# Designing a minibinder against a DUF2268 domain

How can one small protein satisfy an exposed strand edge, a patch of nonpolar helix side chains and a scatter of opposite charges all at once? That is the problem posed by this site on a DUF2268 domain-containing protein from unclassified Candidatus Saccharibacteria. The strand offers backbone hydrogen bonds, the helices offer surface to bury, and the charges need partners or water.

Target sequence: MIISENGAGGYTFTADFFRIIINDKKATDNLISHELCHAARWGGNDEWIKSLFDCLIFEGLACVLEAEFEKDKSEKSLFIKTILECTDDENKKILDLLQDKLYSNKYNYDEIFFNGNDKLPRWAGYSVGYYLVKKYLEKTNKKIEDAVADKYADFKAIVL

Starting 63-residue binder: MKILAYLEKDNEDEEGKVPILIVFKAVGKLFAAYVYPEDDKLVIDAKRVTKEEAERAVKEFER

Backbone model:
Amino acid sequence: MIISENGAGGYTFTADFFRIIINDKKATDNLISHELCHAARWGGNDEWIKSLFDCLIFEGLACVLEAEFEKDKSEKSLFIKTILECTDDENKKILDLLQDKLYSNKYNYDEIFFNGNDKLPRWAGYSVGYYLVKKYLEKTNKKIEDAVADKYADFKAIVL
Amino acid sequence: MKILAYLEKDNEDEEGKVPILIVFKAVGKLFAAYVYPEDDKLVIDAKRVTKEEAERAVKEFER
Repeated sequence: MIISENGAGGYTFTADFFRIIINDKKATDNLISHELCHAARWGGNDEWIKSLFDCLIFEGLACVLEAEFEKDKSEKSLFIKTILECTDDENKKILDLLQDKLYSNKYNYDEIFFNGNDKLPRWAGYSVGYYLVKKYLEKTNKKIEDAVADKYADFKAIVL
Repeated sequence: MKILAYLEKDNEDEEGKVPILIVFKAVGKLFAAYVYPEDDKLVIDAKRVTKEEAERAVKEFER
């Protein structure tokens, strides 16, 4: 799963041991926590990402953890600041723009998650993913640590 | 996943990136993860641990 443009790879010997390699030795604590969230989810959920919705949830889970990791820091990353500053109304607008693609495996990943376009802000997929996961946690009264391995269908049933 | 400890060495290695120990809980299991640079990459090695092993790892890391 890729957080930076060079990507990160996970490798698991057993359910009790895994290795992640990040192709950027200057990776921040935020990137480390983000990748640990993905590895932790994989250890408890082996579902393939089959749609844009799945990808939004997958990345949104890591963003919620990353934001929680930063809550005690004096300075937040630009990435987390951007996600936190995206309002509910802005996220609803982004979700509406993505509506026709939610259940498709054919979508412009780079545009949605990284570059934006004339209608989507930078990191839009992460912002919407964060928004959807927070909505799920609120409606289920779960903490992130209890939801990290939940099924994509569980998220869909509650947040859409 | 819940991060229970996040420890960095206080030494100043030549590249400005120091070893990190992270103790975290995920899917009902406790893990200790060591983060360290290797060449131009960052490596995270995580192993399932008991509570006693995690406490020992923290103490040894802080020495």

Every complex here is a computed structure, and every effect on binding is judged from those models, not measured. Each mutant is built from, and compared with, the working design, meaning the best one so far.

## p.Val27Asn

What happens when a nonpolar loop residue becomes an amide?

Prediction: The mutant is predicted to bind better. Val27 rests against target Gly44, whereas Asn27 hydrogen-bonds to the backbone of target Ala40. An amide probably suits this exposed backbone, despite binder Leu42 losing contact with target Ile22. The working design adopts the substitution.

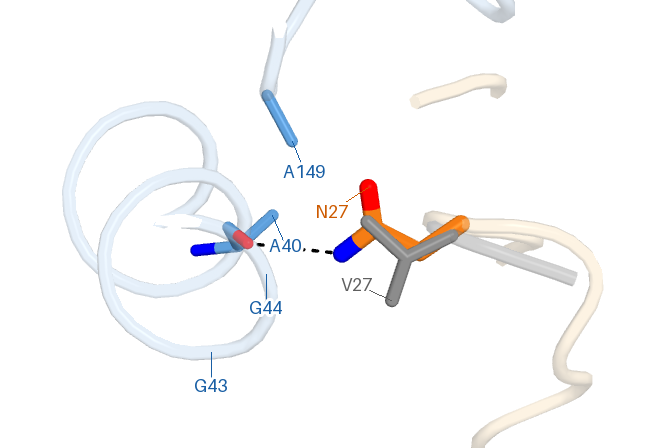
p.Val27Asn near target Ala40 and Gly44, with the old side chain gray, the new one orange and target residues blue. The close-ups each come from a single predicted structure, whose polar contacts are dashed; some don't hold up in repeat predictions, and the text doesn't count them.

## p.Met1Asn, p.Asp45Gln and p.Arg48Ser

Can neutral polar residues replace the first residue and two charges on strand 4?

Prediction: This mutant is predicted to bind far worse and is dropped. Met1 nestles among target Leu36, Cys37, Ala40 and Leu65, with a backbone bond to Glu145; Asn1 instead bonds to target Lys71. Gln45 and Ser48 reduce salt bridges with target Arg19 and Asp16 to hydrogen bonds. Lost burial and lost charge pairing may both matter.

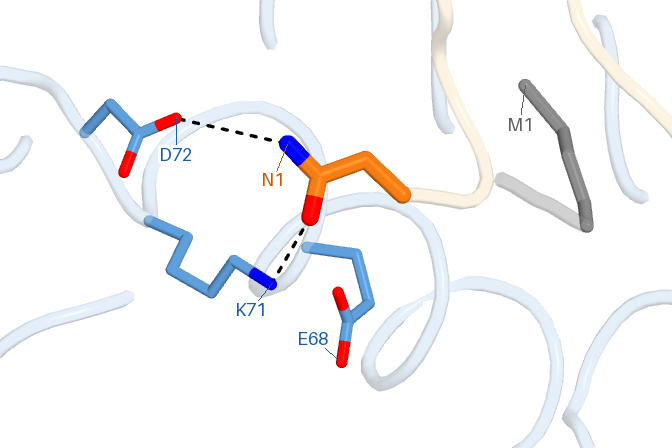
p.Met1Asn near target Glu68, Lys71 and Asp72, with the old binder laid onto the new pose.

## p.Glu8Lys, p.Lys41Val and p.Ile44Val

How does a charge reversal on strand 1 combine with two valines on strand 4?

Prediction: Together they are predicted to bind better, and all three join the working design. Glu8 sits near the like-charged target Asp29, while Lys8 forms a salt bridge with it. Val41 and Val44 preserve contacts with target Ile21 and Ile20, and binder Val43 now reaches Ile21 too. Relieved repulsion is plausible, though the credit cannot be divided.

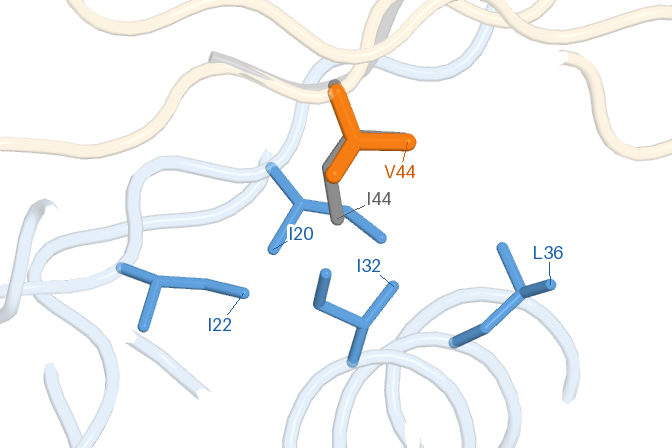
p.Ile44Val among target Ile20, Ile22, Ile32 and Leu36.

## p.Asn27Val, p.Val41Lys and p.Val44Ile

What if one loop position and two on strand 4 revert to their starting residues?

Prediction: The mutant is predicted to bind worse and is set aside. Val27 forfeits the hydrogen bond to target Ala40, while Lys41 and Ile44 still meet target Ile21 and Ile20. Lys8 remains, so it evidently cannot supply the whole gain so far.

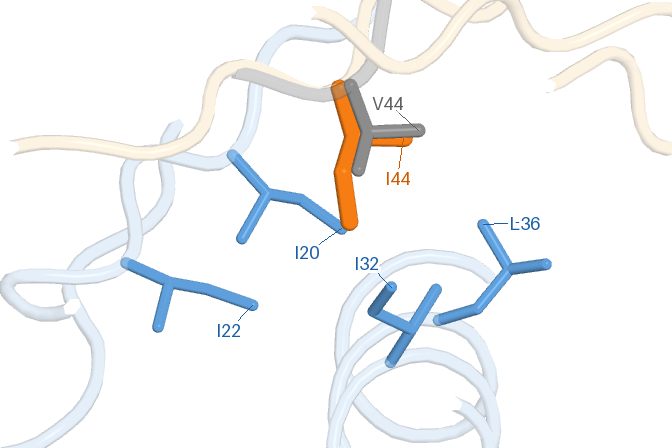
p.Val44Ile among target Ile20, Ile22, Ile32 and Leu36.

## p.Lys2Arg, p.Ala26Gln and p.Phe31Asp

What follows from larger side chains on strands 1 and 2, plus an acid on strand 3?

Prediction: The result is predicted to bind far worse and is discarded. Arg2 still lies against target Glu145. Gln26 makes fuller contact with target Ala40, but Asn27 loses its bond there. Asp31 abandons target Phe18, which Phe31 covered, probably because a small carboxylate cannot replace an aromatic face.

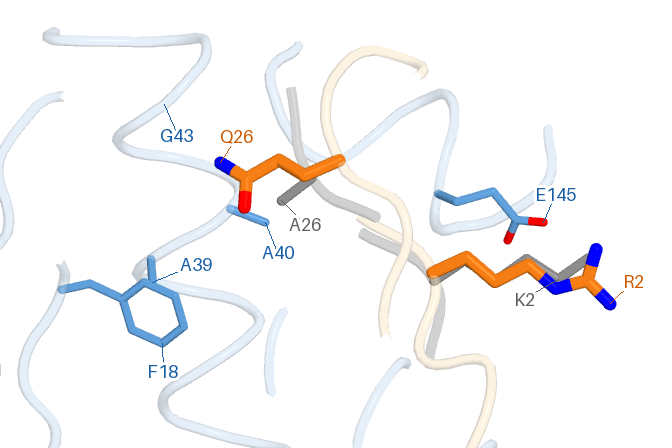
p.Lys2Arg and p.Ala26Gln with target Ala40, Gly43 and Glu145.

## p.Glu12Pro and p.Phe31Trp

What do a loop proline and a larger ring on strand 3 do?

Prediction: The mutant is predicted to bind about the same, so the working design stands. Neither residue at position 12 touches the target consistently. Trp31 keeps the contact with target Phe18 and extends to Asp16, suggesting room for a bigger ring.

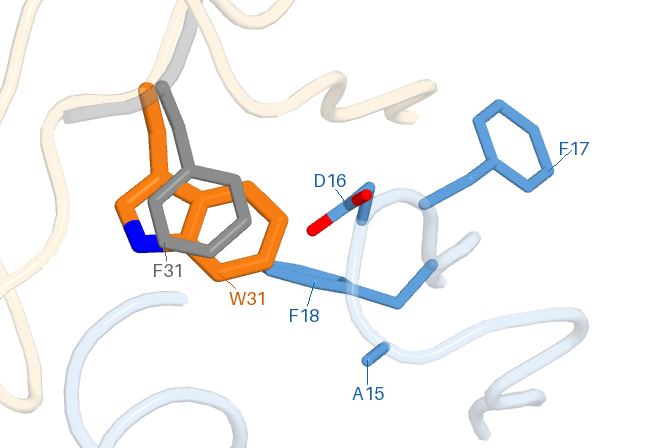
p.Phe31Trp beside target Asp16, Phe17 and Phe18.

## p.Asp40Ile and p.Ala46Leu

How does extra nonpolar bulk fare in a loop and on strand 4?

Prediction: This pair is predicted to bind far worse and is not kept. Position 40 still only grazes target Asn23 to Lys25, and Leu46 retains alanine's contact and backbone bond with target Phe18. Binder Glu15 and Asp39 gain bonds to target Lys25, but Met1 loses target Cys37, Ala40 and Glu145. The larger leucine may shift the binder's seating.

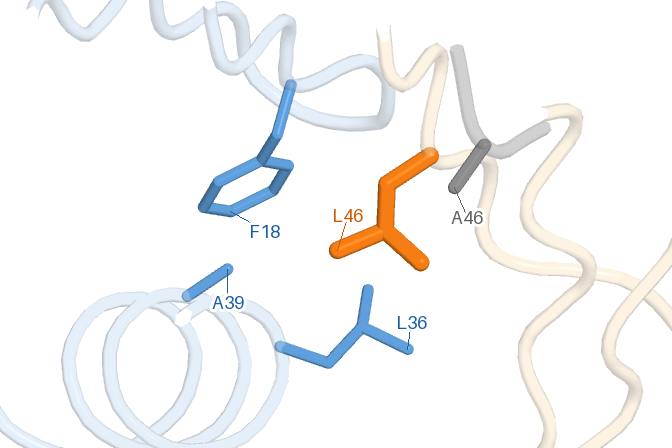
p.Ala46Leu near target Phe18, Leu36 and Ala39.

## p.Met1Gln, p.Lys2Arg and p.Asp40Leu

What comes of changing the first two residues along with loop position 40?

Prediction: The mutant is predicted to bind far worse and is rejected. Modelling finds no reliable placement, so new contacts cannot be read. Met1 and Lys2 both meet target Glu145 beforehand, while Asp40 is peripheral. Polar glutamine may be ill suited to methionine's hydrophobic pocket.

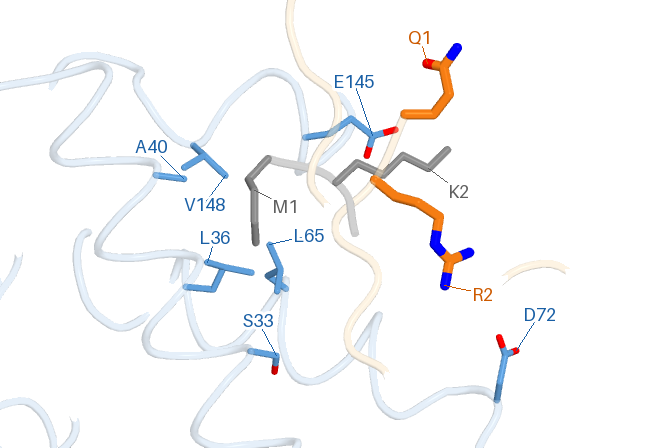
p.Met1Gln and p.Lys2Arg near target Leu36, Leu65 and Glu145, with the mutant laid onto the earlier design's pose.

## p.Tyr6Phe, p.Val41Lys and p.Val44Leu

What if strand 1 loses a hydroxyl and strand 4 trades away two valines?

Prediction: This combination is predicted to bind far worse and goes no further. Phe6 stays against target Asp29 and Phe69 but cannot hydrogen-bond to Asp29. Lys41 touches target Ile21 and now Asn23. Leu44 keeps its backbone bond to target Ile20 but loses the side-chain contact, and binder Ile3 leaves target Phe69. Leucine, less strand-favoring than valine, may fit poorly.

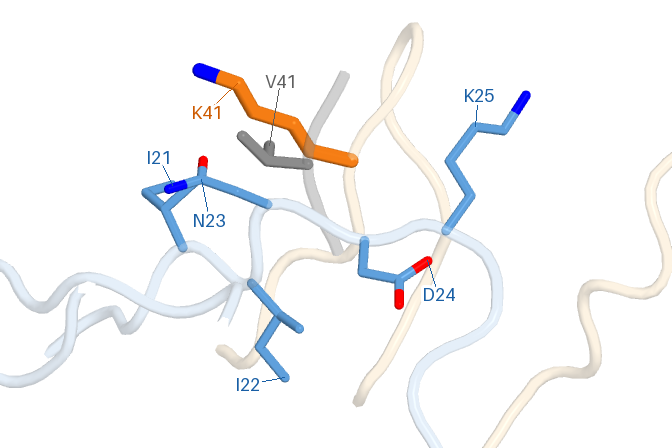
p.Val41Lys beside target Ile21, Asn23 and Lys25.

## p.Ile3Lys, p.Phe31Ile and p.Leu42Glu

Can strands 1 and 4 take charges while strand 3 gives up a ring?

Prediction: The mutant is predicted to bind far worse, with no trustworthy placement, and is dropped. In the working design, Ile3 touches target Leu36 and Phe69, Phe31 touches Phe18, and Leu42 touches Ile22, Lys25 and Ile32. Putting charges into these largely nonpolar contacts probably carries a heavy cost in shedding water.

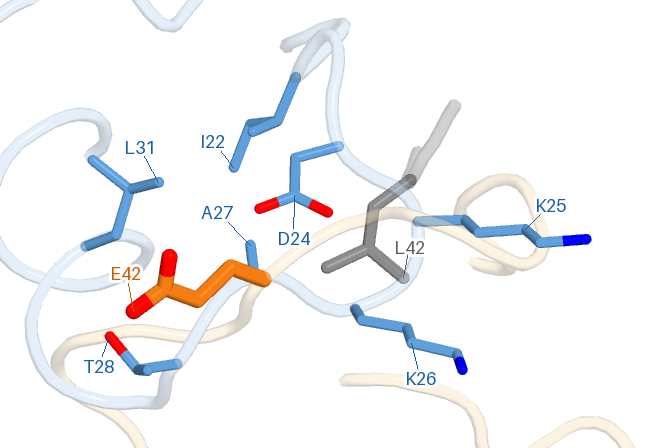
p.Leu42Glu near target Ile22, Lys25 and Ala27, with the mutant laid onto the earlier design's pose.

## p.Ala26Ser, p.Tyr36Phe and p.Val43Ala

What do single small changes on strands 2, 3 and 4 add up to?

Prediction: The mutant is predicted to bind worse and is not retained. Ser26, like alanine, only brushes target Ala40, yet Asn27 loses its bond there. Phe36 cannot hydrogen-bond to target Arg19, and Ala43 scarcely reaches Arg19 or Ile21, both of which valine contacts. A new salt bridge from binder Glu38 to target Arg19 apparently fails to compensate.

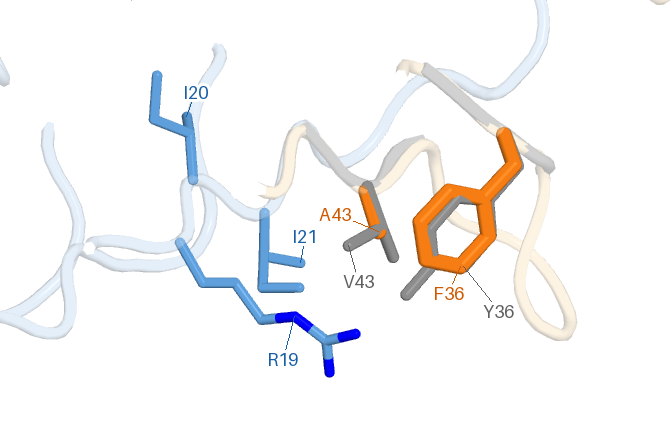
p.Val43Ala and p.Tyr36Phe beside target Arg19, Ile20 and Ile21.

## p.Asp40Gly

What happens when the loop before strand 4 loses a side chain?

Prediction: This single mutant is predicted to bind worse, and Asp40 stays. Both residues merely skim target Asn23, Asp24 and Lys25, so the contacts do not explain the result.

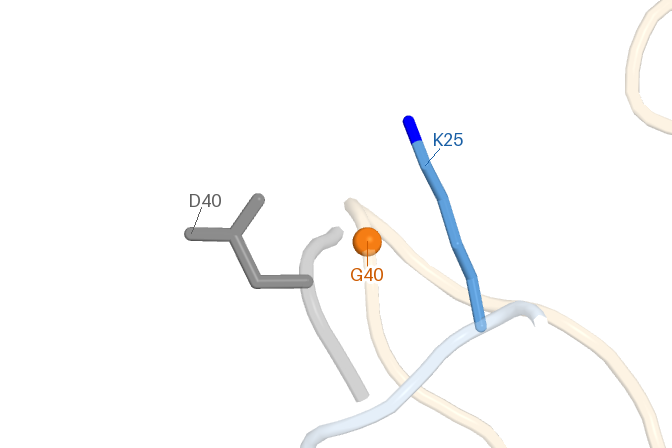
p.Asp40Gly near target Lys25.

## p.Phe31Trp and p.Val44Ile

How do somewhat larger side chains on strands 3 and 4 fare?

Prediction: The pair is predicted to bind about as well as the working design, which is unchanged. Trp31 spreads from target Phe18 onto Asp16 and Phe17. Ile44 keeps valine's contacts with target Ile20, though binder Val43 loses Ile21. Position 44 seems to accept either beta-branched residue.

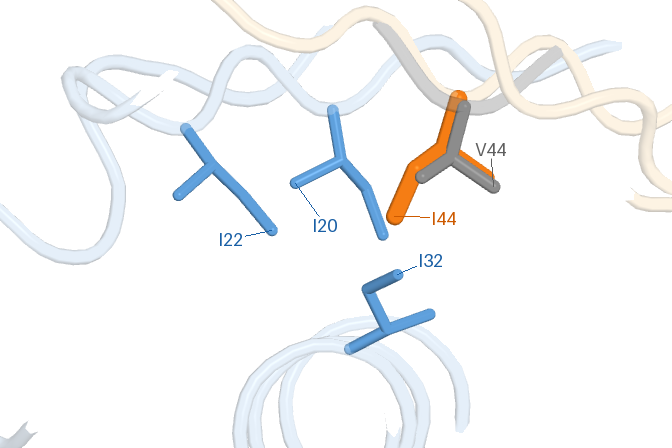
p.Val44Ile near target Ile20, Ile22 and Ile32.

## p.Tyr6Phe and p.Asp39Gln

What if strand 1 loses a hydroxyl and a loop loses a charge?

Prediction: Binding is predicted to stay about the same, and neither substitution is kept. Phe6 still lies against target Asp29 and Phe69, without the hydrogen bond, and position 39 stays marginal to target Lys25. The hydroxyl looks dispensable, which points to the strand 4 substitutions in the earlier mutant containing p.Tyr6Phe.

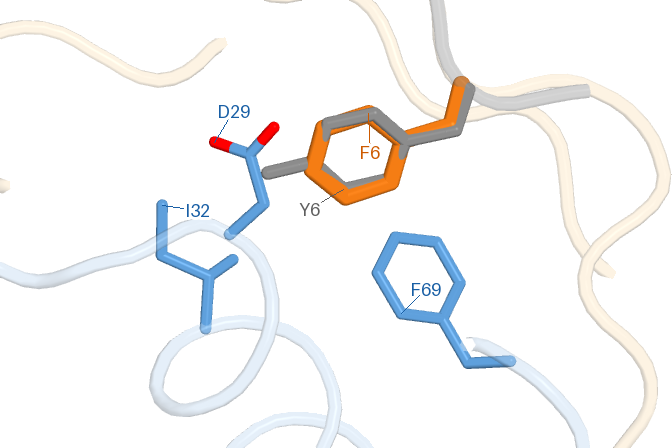
p.Tyr6Phe beside target Asp29, Ile32 and Phe69.

## p.Lys17Val and p.Ile20Arg

What if a positive charge leaves a loop and another appears on strand 2?

Prediction: The mutant is predicted to bind better and becomes the working design. Binder Ile20 hardly reaches target Asp29 and Ile32; Arg20 forms a salt bridge with Asp29, bonds to the Ala27 backbone and leans on Ile32. Val17 meets target Lys25, where Lys17 had no steady partner. Binder Glu12 and Gly16 also engage target Lys26, and Glu15 pairs with Lys25. Arginine's reach and the loop's reduced positive charge may both help.

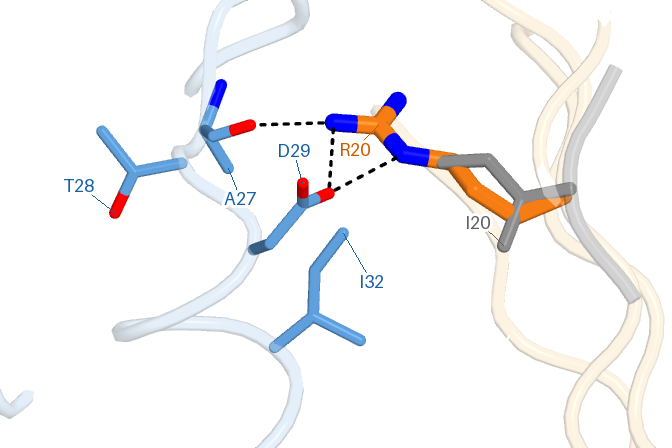
p.Ile20Arg with target Ala27, Asp29 and Ile32.

## p.Met1Arg, p.Tyr6Ile and p.Glu15Arg

How do arginines at the N-terminus and in a loop combine with isoleucine on strand 1?

Prediction: This mutant is predicted to bind far worse and is discarded. Arg1 leaves methionine's pocket, pairing with target Glu145 but approaching the like-charged Lys71 and Lys143. Ile6 touches target Asp29 and Phe69 without a hydrogen bond, and Arg15 loses the salt bridge to target Lys25. Binder Ile3 also shifts off target Phe69, suggesting a displaced N-terminus.

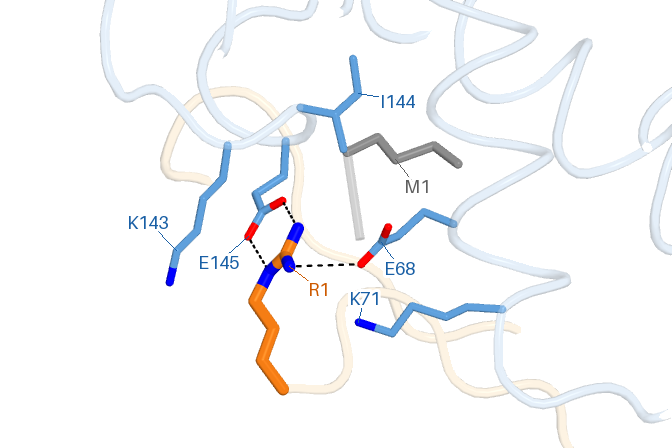
p.Met1Arg near target Lys71, Lys143 and Glu145, with the old binder laid onto the new pose.

## p.Tyr6Phe, p.Asp40Gly and p.Val43Ile

What does trimming strand 1 and a loop do when strand 4 gains a carbon?

Prediction: The mutant is predicted to bind similarly and is not adopted. Phe6 again loses its hydrogen bond to target Asp29, Gly40 remains at the fringe of target Lys25, and Ile43 preserves contact with target Arg19 and Ile21. Glycine's earlier penalty may depend on context.

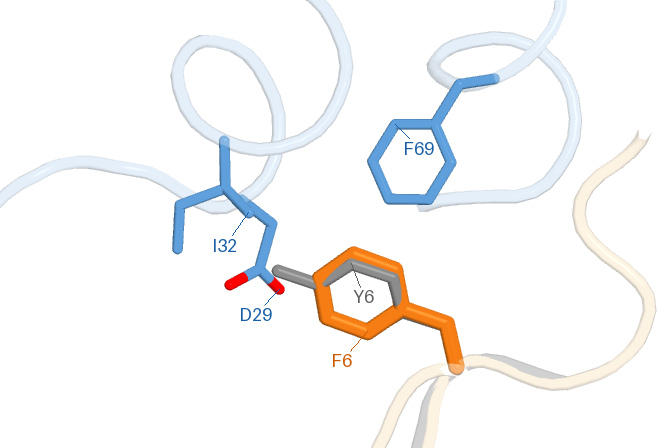
p.Tyr6Phe beside target Asp29, Ile32 and Phe69.

## p.Pro19Asp and p.Asp40Gly

What if one loop gains an aspartate and another loses one?

Prediction: Little change in binding is predicted, so the working design holds. Neither position makes firm target contact before or after. Binder Glu12, Glu15 and Gly16 lose their bonds to target Lys25 and Lys26, suggesting that those bonds contribute little.

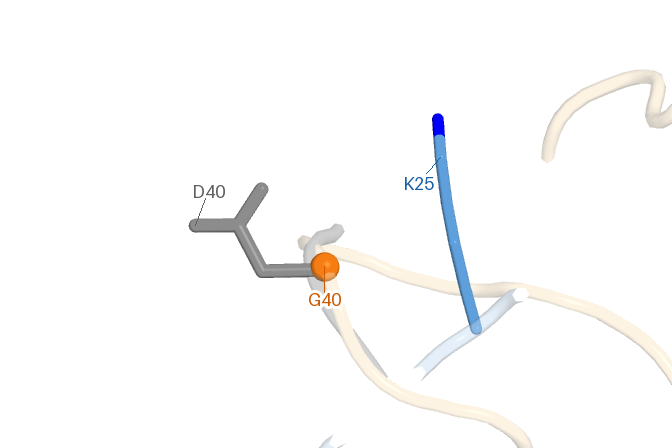
p.Asp40Gly near target Lys25.

## p.Ala5Lys, p.Phe31Trp and p.Val43Ile

What comes of larger side chains on strands 1, 3 and 4?

Prediction: The mutant is predicted to bind about equally well and is not kept. Position 5 has no steady partner either way, Trp31 adds target Phe17, and Ile43 matches valine's contacts. Salt bridges from binder Glu12 to target Lys26 and from Lys29 to target Asp16 disappear, perhaps offsetting any gain.

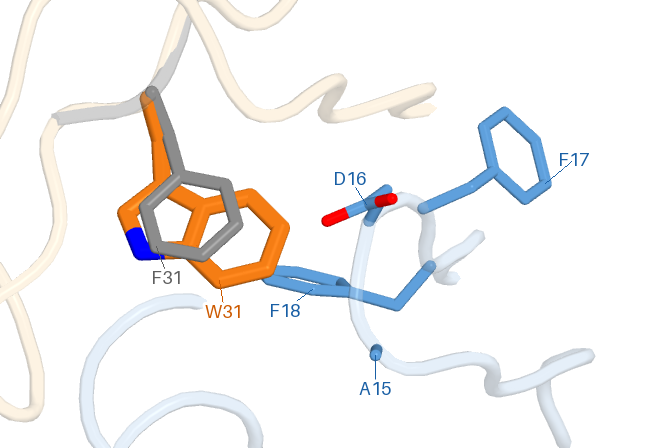
p.Phe31Trp beside target Asp16, Phe17 and Phe18.

## The resulting design

The best design carries p.Glu8Lys, p.Lys17Val, p.Ile20Arg, p.Val27Asn, p.Lys41Val and p.Ile44Val. It is predicted to bind far better than the starting binder, with a confidently modelled interface.

Final sequence: MKILAYLKKDNEDEEGVVPRLIVFKANGKLFAAYVYPEDDVLVVDAKRVTKEEAERAVKEFER

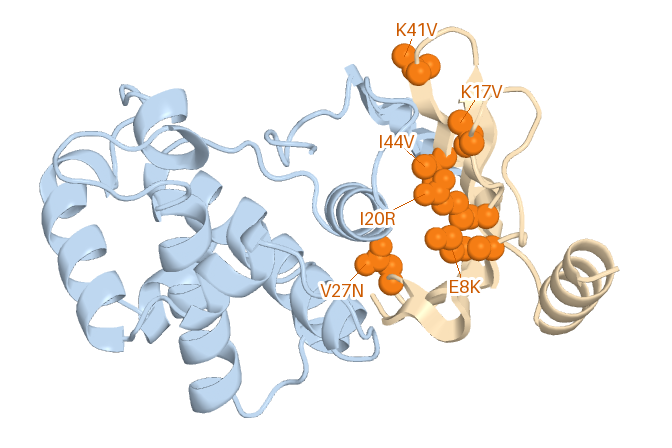
The whole final complex, with the target pale blue, the binder pale orange and side chains that differ from the start as orange spheres.

## What this target asks of a binder

The predictions favor a strand that pairs binder positions 42, 44, 46 and 48 with the backbone of target Ile22, Ile20, Phe18 and Asp16. Valine at 41, valine or isoleucine at 43 and 44, and alanine at 46 suit this strand. They also favor nonpolar cover: Met1 in the pocket by target Leu36 and Leu65, Ile3 and an aromatic residue at 6 on target Phe69, Leu42 on target Ile32, and phenylalanine or tryptophan at 31 on target Phe18.

Around that core, the models prefer matched polar groups: Lys8 and Arg20 at target Asp29, Asp45 at target Arg19, Arg48 at target Asp16, and Asn27 at the backbone of target Ala40. They argue against polar or charged residues at 1, 3, 31 and 42, leucine at 44 or 46, and an acid at 8, although these warnings all rest on mutants with several substitutions.